An arginine in a surface loop was the landmark of this site on geranylgeranylglyceryl phosphate synthase, an enzyme from TACK group archaea. It offered a binder a charge to pair with, a side chain to lean on and a backbone to hydrogen-bond, all beside a largely hydrophobic helical face.

Target sequence: MVGWVEKYLLDKIREDGAIHVTLIDPEKTTPSVAARMAHVAESCQTAAIMVGGSTLILTSRLDAVVKAIKKAVKIPVILFPNNVTGISRYADAMWFMSLLNSSDPYFLTGAQVLGAPLIRKFGLEAIPLGYIVVGEGGTVGVIGRACPIPYDKPELAAAYALTAQYFGMRFVYLEAGSGSKRPVPSDMVKMVKDLVSVPLIVGGGVRTGEQVKEVVGAGADIVVTGTVMEELKGKDKIKELVECVRINR

Starting minibinder, 69 residues: MNPRFDQSPASERIYERQFAVFDERYLKIVARSPNKQAHFDLGDPHELALRREFLDLVIEMASNKDTPD

Structure prediction before any mutation:
């Protein structure tokens, strides 16, 4: 059953054509700084806050950050966990994701089995997501033991995305890695979007409005940008990125 | 909209205490893992045993009350 956060995201995509989402890494911030960053991002019209991307985090630290963000914004707060410790009852929902091109079954289903009882206990909305690492893959590719899909193989990325859809996953995420020099190429975005009917998320390496326009123009429904970019560029950069998502209709 | 959990201060204190214990036990399991992470090779009997221990911990945590009796 589609929950209220997933419905909110689908409605925003239908209304706006594409949406921006802000990623905050709880290991790289304090609760008060995270709350300020989330409030600024909301004021720039980011559609939702994602929390995650750490390799080692304690549940108590995550809870403190999520609670502070929830007090600072009215938009949904969605967990983006890399492991069981990335689950907080104070969030609105979580990306229930499988790293589809991992060589390690732990990142396909193993972590998910360990997390599922807590998700149920907390009553969290779990949003099924196929997570696909492309290009160089970054830290997430190394930790997740991904076989990153080369940028010159868009048909392979599309095959993974279609597999996610056939498994009943309702979102697909093409991940270039947070440190990537380039975002997912437009031809890869377009080929994936042409073959799937579920929303397409693109993240990693997106730093400019021109890059946003390229991925949205190719078919990205959600563009994710991280807190490192916000710390370096401030409110004006967030405004630029969100404006370029929303203007491209 | 009904809250997904009891938000009273007493319930929150119980939850926080339970999760502090969870964090402590989680770190001990991870420290015994070859890669120092909650990542367990299912083909290795020693790592499979750690995975079972971690699963038991998660199920225990999922079963705990967070309300006063």
């Amino acid at each position: 059953m589609v929950g209220w956060v997933e419905k909110y995201l689908l409605d925003k995509i239908r209304e706006d054509g594409a949406i921006h989402v802000t990623l905050i890494d709880p290991e790289k911030t304090t609760p008060s700084v995270a709350a300020r960053m989330a409030h600024v991002a909301e004021s720039c019209q980011t559609a939702a806050i994602m929390v995650g991307g750490s390799t080692l985090i304690l549940t108590s630290r995550l809870d403190a950050v999520v609670k502070a963000i929830k007090k600072a914004v009215k938009i949904p707060v969605i967990l983006f966990p890399n492991n069981v410790t990335g689950i907080s009852r104070y969030a609105d929902a979580m990306w229930f994701m499988s790293l589809l091109n991992s060589s390690d079954p732990y990142f396909l289903t193993g972590a998910q089995v360990l997390g599922a009882p807590l998700i149920r206990k907390f009553g969290l909305e779990a949003i099924p997501l196929g997570y696909i690492v492309v290009g160089e893959g970054g830290t997430v590719g190394v930790i997740g033991r991904a076989c990153p899909i080369p940028y010159d193989k868009p048909e392979l990325a599309a095959a993974y995305a279609l597999t996610a859809q056939y498994f009943g996953m309702r979102f697909v995420y093409l991940e270039a890695g947070s440190g990537s020099k380039r975002p997912v190429p437009s031809d890869m975005v377009k080929m994936v979007k042409d073959l799937v009917s579920v929303p397409l998320i693109v993240g990693g390496g997106v730093r400019t409005g021109e890059q946003v326009k390229e991925v949205v123009g190719a078919g990205a429904d959600i563009v994710v940008t991280g807190t490192v970019m916000e710390e370096l560029k401030g409110k004006d950069k967030i405004k630029e990125l969100v404006e370029c998502v929303r203007i491209n209709r | 909209m009904n809250p997904r959990f009891d938000q009273s201060p007493a319930s929150e204190r119980i939850y926080e205490r339970q999760f502090a214990v969870f964090d402590e036990r989680y770190l001990k399991i991870v420290a015994r893992s070859p890669n120092k992470q909650a990542h367990f090779d299912l083909g290795d009997p020693h790592e499979l045993a750690l995975r079972r221990e971690f699963l038991d911990l998660v199920i225990e945590m999922a079963s705990n009350k967070d309300t006063p009796d």

All structures and binding outcomes here were computational estimates, and none was measured. Each round mutated the baseline, meaning the best binder so far.

## Round 1: R4→S, F40→W, S63→D

The binder's loop residue R4 hydrogen-bonded to the backbone of that arginine, target R89, and of target A91 and F122. Binder F40, in another loop, had no stable partner, and S63 in helix 2 grazed target K121. Once R4→S, F40→W and S63→D were introduced, predicted binding weakened. The variant could not be placed reliably. Serine was probably too short to replace arginine, though the mutations were not separated.

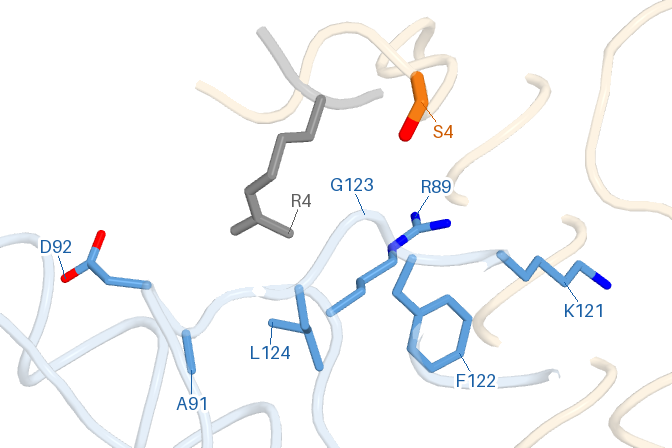
R4→S beside target R89, A91 and F122, with the old side chain gray, the new one orange and target residues blue. Here and below, any dashes link polar atoms that lie close in one sampled model; the description keeps to bonds found in a majority of the models.

## Round 2: E16→D, A38→Y, V58→F

In the binder, E16 of helix 1 formed a salt bridge with target K67, the loop backbone at A38 bonded to target N83, and V58 of helix 2 sat against target V84, L114 and L118. After E16→D, A38→Y and V58→F, the binder was predicted to hold on more loosely than the baseline. No dependable pose emerged, so a stretched salt bridge or crowding by the rings remained conjecture.

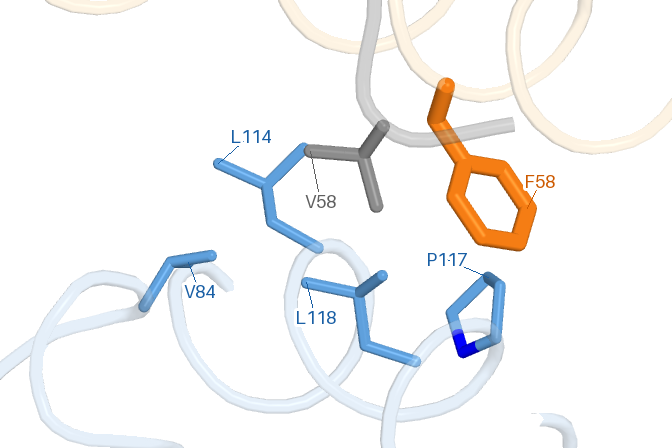
V58→F, overlaid on the baseline pose, with target V84, L114, P117 and L118.

## Round 3: R51→Y

Binder R51, in helix 2, made no lasting contact. The computed call for R51→Y was that binding went sharply up, and this became the baseline. The tyrosine lay against target Y106, G110 and L114 and hydrogen-bonded to the G110 backbone, while binder F40 also reached target Y106. Glycine's lack of a side chain probably left a hollow better suited to a flat ring than to a flexible, charged arginine.

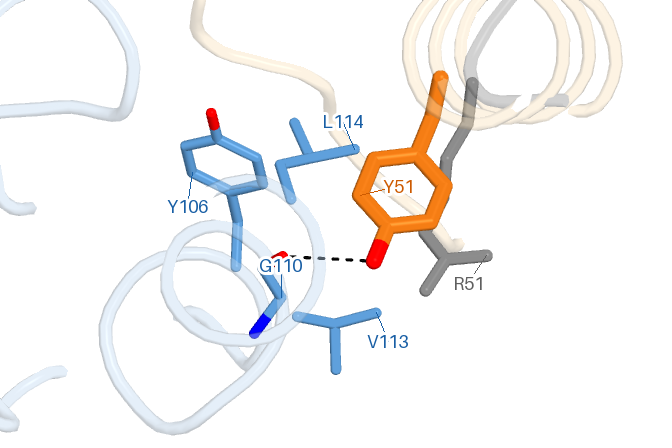
R51→Y with target Y106, G110, V113 and L114.

## Round 4: M61→F

Binder M61, in helix 2, hydrogen-bonded through its backbone to target K121. Adding M61→F was expected to make binding weaker. The ring touched target L118, K121 and F122, but binder F19 lost target L118, and helix 1 gave up other contacts too. The two phenylalanines may have competed for one patch.

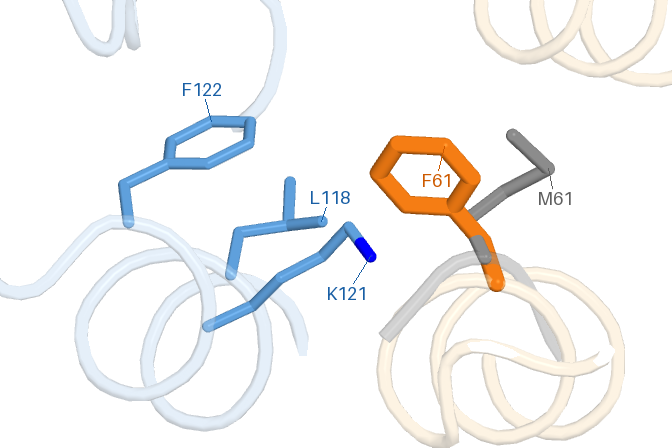
M61→F with target L118, K121 and F122.

## Round 5: Y15→M

Binder Y15, in helix 1, hydrogen-bonded to target D63 and nestled among target R89, Y90 and F122. The modelled effect of Y15→M on binding was strongly detrimental. Methionine reached target R89, K121 and F122 but neither D63 nor Y90, suggesting that a slender chain could not span the space the ring had filled.

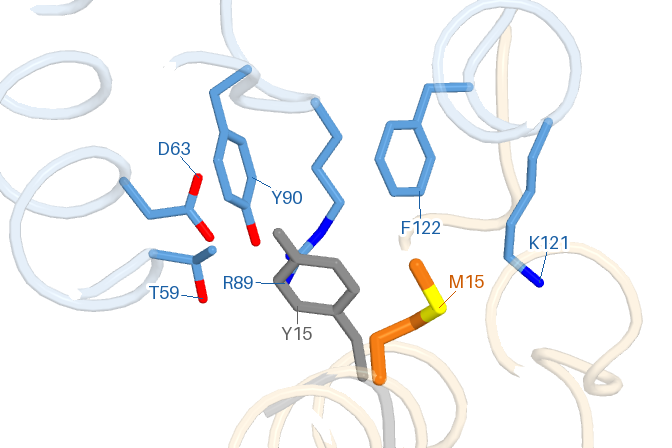
Y15→M with target D63, R89, Y90 and F122.

## Round 6: D23→G

Binder D23, in helix 1, rested on target L58 and T59, bonding to both the backbone and side chain of the threonine. Following D23→G, the design was predicted to bind far less tightly. Glycine only brushed target T59. The carboxylate had probably capped the start of a target helix, where backbone amides need partners, and glycine may also have loosened the binder's own helix.

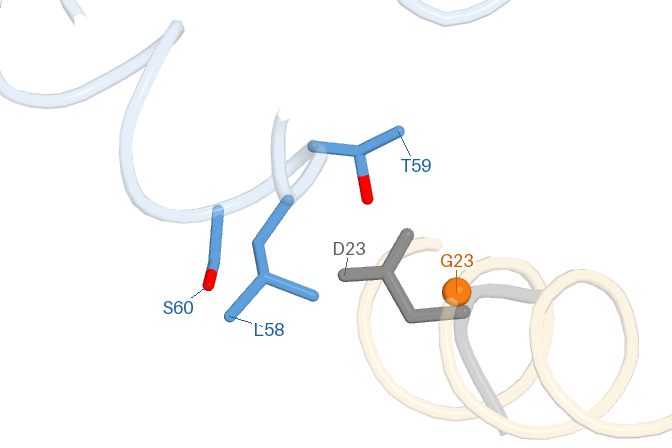
D23→G with target L58, T59 and S60.

## Round 7: D6→T

The binder's loop residue D6 only skimmed target R89. With D6→T in place, the design became a weaker binder in the prediction. Threonine found no steady partner, binder F5 slipped off target R89, and binder H39 lost its bond to target D104. Binder R4 and E12 gained contacts, however, so the interface gave no clear explanation.

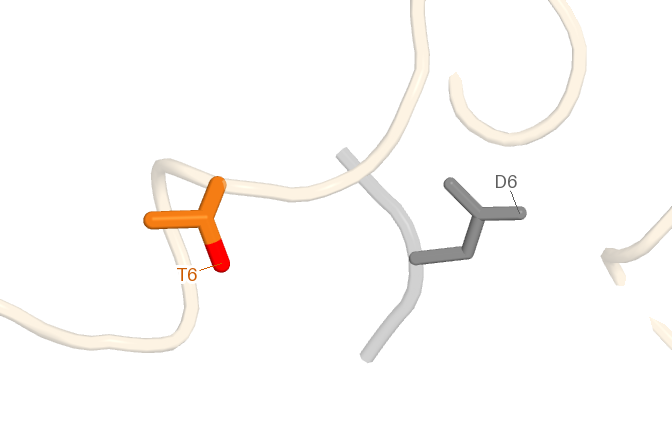
D6→T, with the old binder overlaid on the new pose and no target residue near enough to draw.

## Round 8: D23→P, F54→Y, A62→V

Binder D23 gripped target T59, while in helix 2, F54 covered target V84 and L114 and A62 met target P117. After D23→P, F54→Y and A62→V, the computed hold was much looser than the baseline's. Proline touched only target T85, tyrosine kept only target L114, and valine added target L118 and K121. Losing the aspartate's hydrogen bonds was a likely contributor, as in round 6, and proline may have distorted the helix, but the other mutations could have shared the cost.

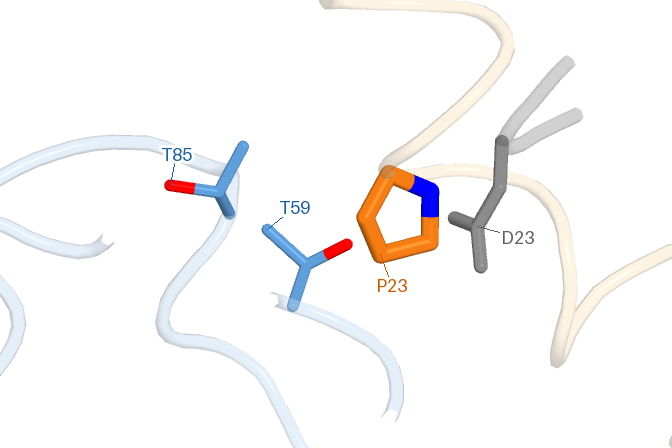
D23→P, with the old binder overlaid on the new pose, near target T59 and T85.

## Round 9: R4→M

Binder R4 bonded to the backbone of target R89, A91 and F122 and lay against target G123. For R4→M alone, the prediction was that binding went down. Methionine made no persistent contact. Length was apparently insufficient without arginine's ability to donate hydrogen bonds to backbone carbonyls.

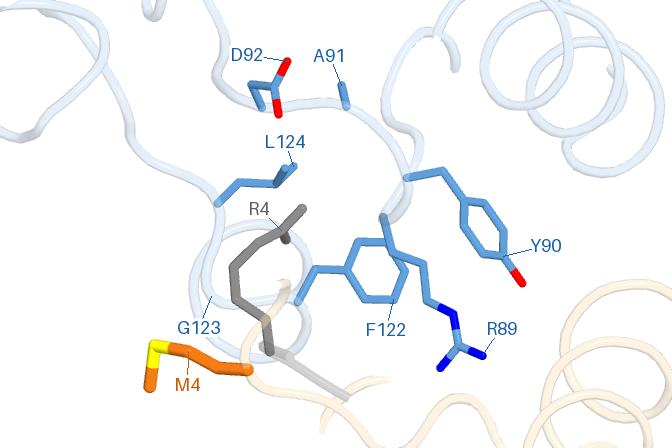
R4→M with target R89, A91, F122 and G123.

## Round 10: F5→N, F19→L, A38→Y

The binder's loop residue F5 leaned on target R89 and Y90, F19 in helix 1 spanned target T59, L118, K121 and F122, and the A38 backbone bonded to target N83 and Y106. Adding F5→N, F19→L and A38→Y was expected to weaken binding. Asparagine had no stable contact, leucine met target T59 and S60, and tyrosine settled on target T55 and L56. Binder D23 also lost its bonds to target T59. That loss or the missing aromatic packing could have mattered, but no one mutation could be blamed.

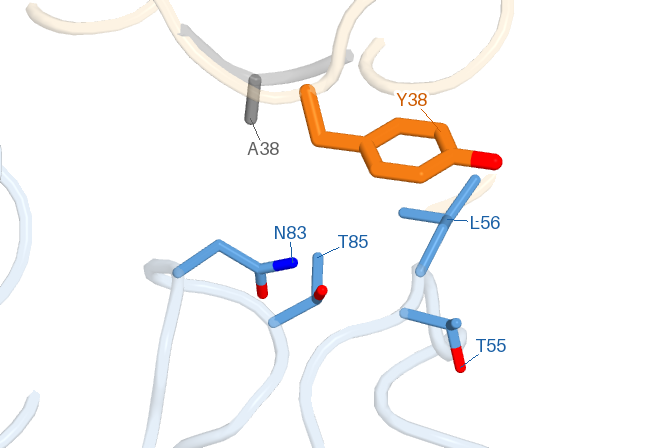
A38→Y with target T55, L56, N83 and T85.

## Round 11: D6→F, L27→F, V58→I

Binder D6 lay at the fringe of target R89, L27 in helix 1 touched target L58, and V58 sat on target P117 and L118. The computed effect of D6→F, L27→F and V58→I on binding was severely detrimental. The larger side chains may have overfilled the interface, but without a trustworthy pose the cause stayed open.

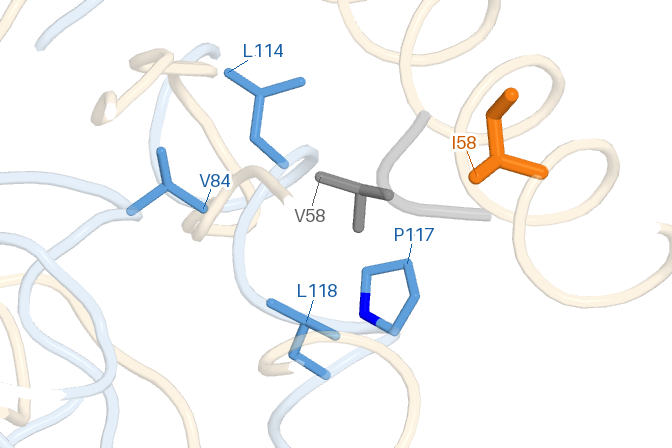
V58→I, overlaid on the baseline pose, with target V84, L114, P117 and L118.

## Round 12: F19→V, F54→L, M61→F

Binder F19 stretched from target T59 to L118, K121 and F122, binder F54 covered target V84 and L114, and the binder's M61 backbone bonded to target K121. Following F19→V, F54→L and M61→F, the design was predicted to bind more tightly, and all three joined Y51 in the baseline.

Valine sat on target T59 and S60, leucine kept target V84 and L114, and the new ring took target L118 and F122. Binder D23 traded its bond with the target's T59 side chain for bonds to S60, and binder Y15 let go of target D63. Since M61→F alone had hurt, shrinking position 19 plausibly made room for it, although no variant tested that pair separately.

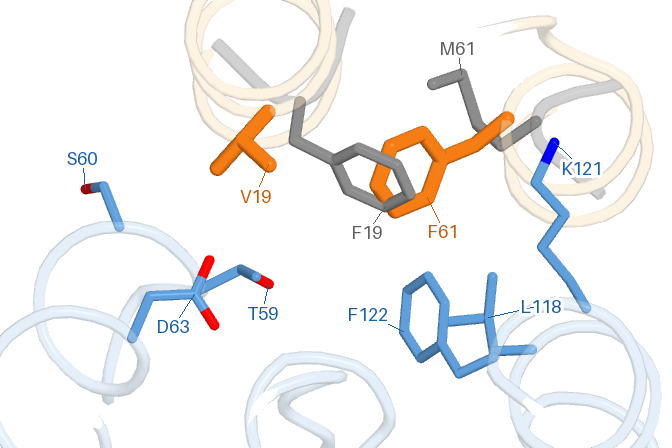
F19→V and M61→F with target T59, S60, L118 and F122.

## Round 13: E12→Y, F40→G, A62→E

Binder E12, in helix 1, formed a salt bridge with target R89 and a hydrogen bond with target Y90. Binder F40 touched target Y106, and A62 met target P117 while its backbone bonded to target K121. Once E12→Y, F40→G and A62→E were introduced, the design became a far weaker predicted binder. Its placement was uncertain, leaving a broken charge pair, lost loop packing and an acid on hydrophobic surface as possible causes.

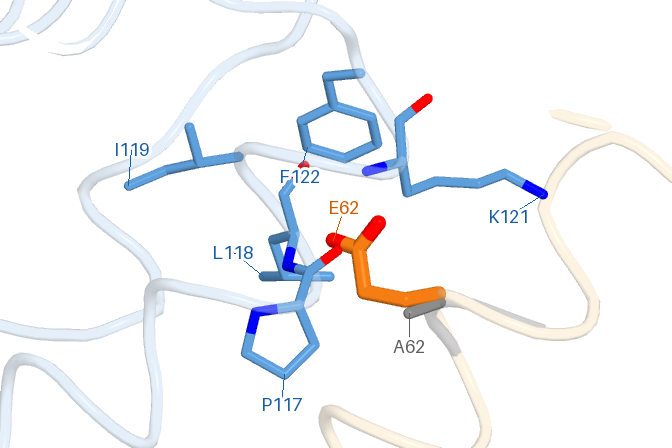
A62→E, overlaid on the baseline pose, with target P117, L118 and K121.

## Round 14: L42→F

The binder's loop residue L42 rested against target Y106. After L42→F, the modelled hold was about as tight as the baseline's, and leucine stayed. The ring added target P105 and G110, while binder H39 gained a bond to target D104 and lost target I143. The wider contact brought no evident benefit, perhaps because leucine already covered the useful surface.

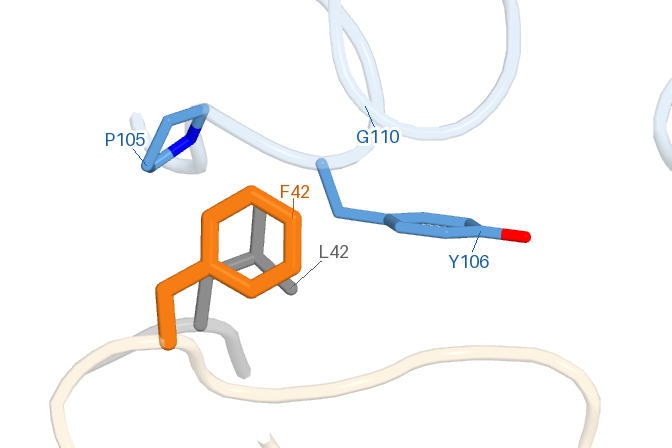
L42→F with target P105, Y106 and G110.

## Round 15: Y15→Q

Binder Y15 now lay among target R89, Y90 and F122 with no bond to target D63. Adding Y15→Q was expected to make binding weaker. Glutamine kept only target R89, binder E12 lost its salt bridge and hydrogen bond, and binder R4 lost the target's R89 backbone. Together with round 5, this suggested that the ring itself mattered, both for packing and for steadying its neighbours.

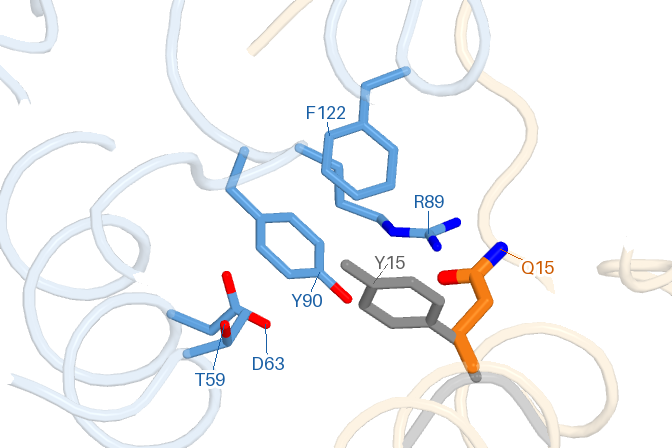
Y15→Q with target R89, Y90 and F122.

## The final design and what the predictions favored

The best design came from round 12 and carried F19→V, R51→Y, F54→L and M61→F. It was predicted to bind far better than the start, with a confidently modelled interface.

Final sequence: MNPRFDQSPASERIYERQVAVFDERYLKIVARSPNKQAHFDLGDPHELALYRELLDLVIEFASNKDTPD

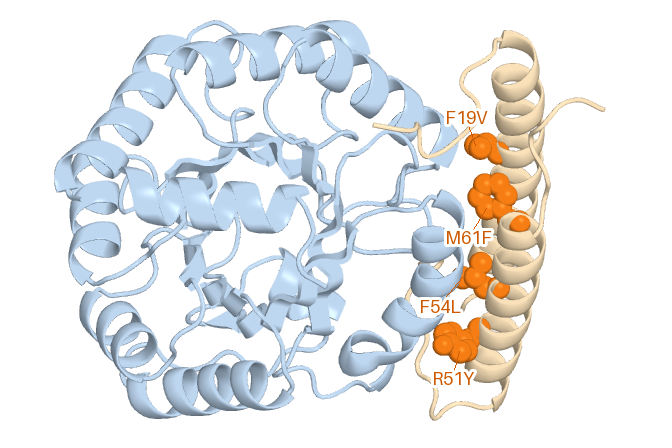
The final complex, with the target pale blue, the binder pale orange and side chains that differ from the start as orange spheres.

On the target's hydrophobic face, the predictions favored a tyrosine at binder position 51, over target Y106, G110 and L114. Aliphatic side chains at 54, 55 and 58 and a small alanine at 62 continued the packing in the best design. Target L118 and F122 appeared to welcome a phenylalanine from position 19 or 61 but not both, and the preferred combination was binder F61 with V19 and L54.

Around that core, the predictions favored a binder arginine at 4 to reach the target's backbone, a tyrosine at 15 against target R89, Y90 and F122, and an aspartate at 23 beside target T59 and S60. They argued against replacing any of these, or binder D6. With less certainty, because those mutations came in groups, they also disfavored extra bulk at 27, 38 and 58, an acid at 62, and losing the binder's F5, E12, E16 or F40.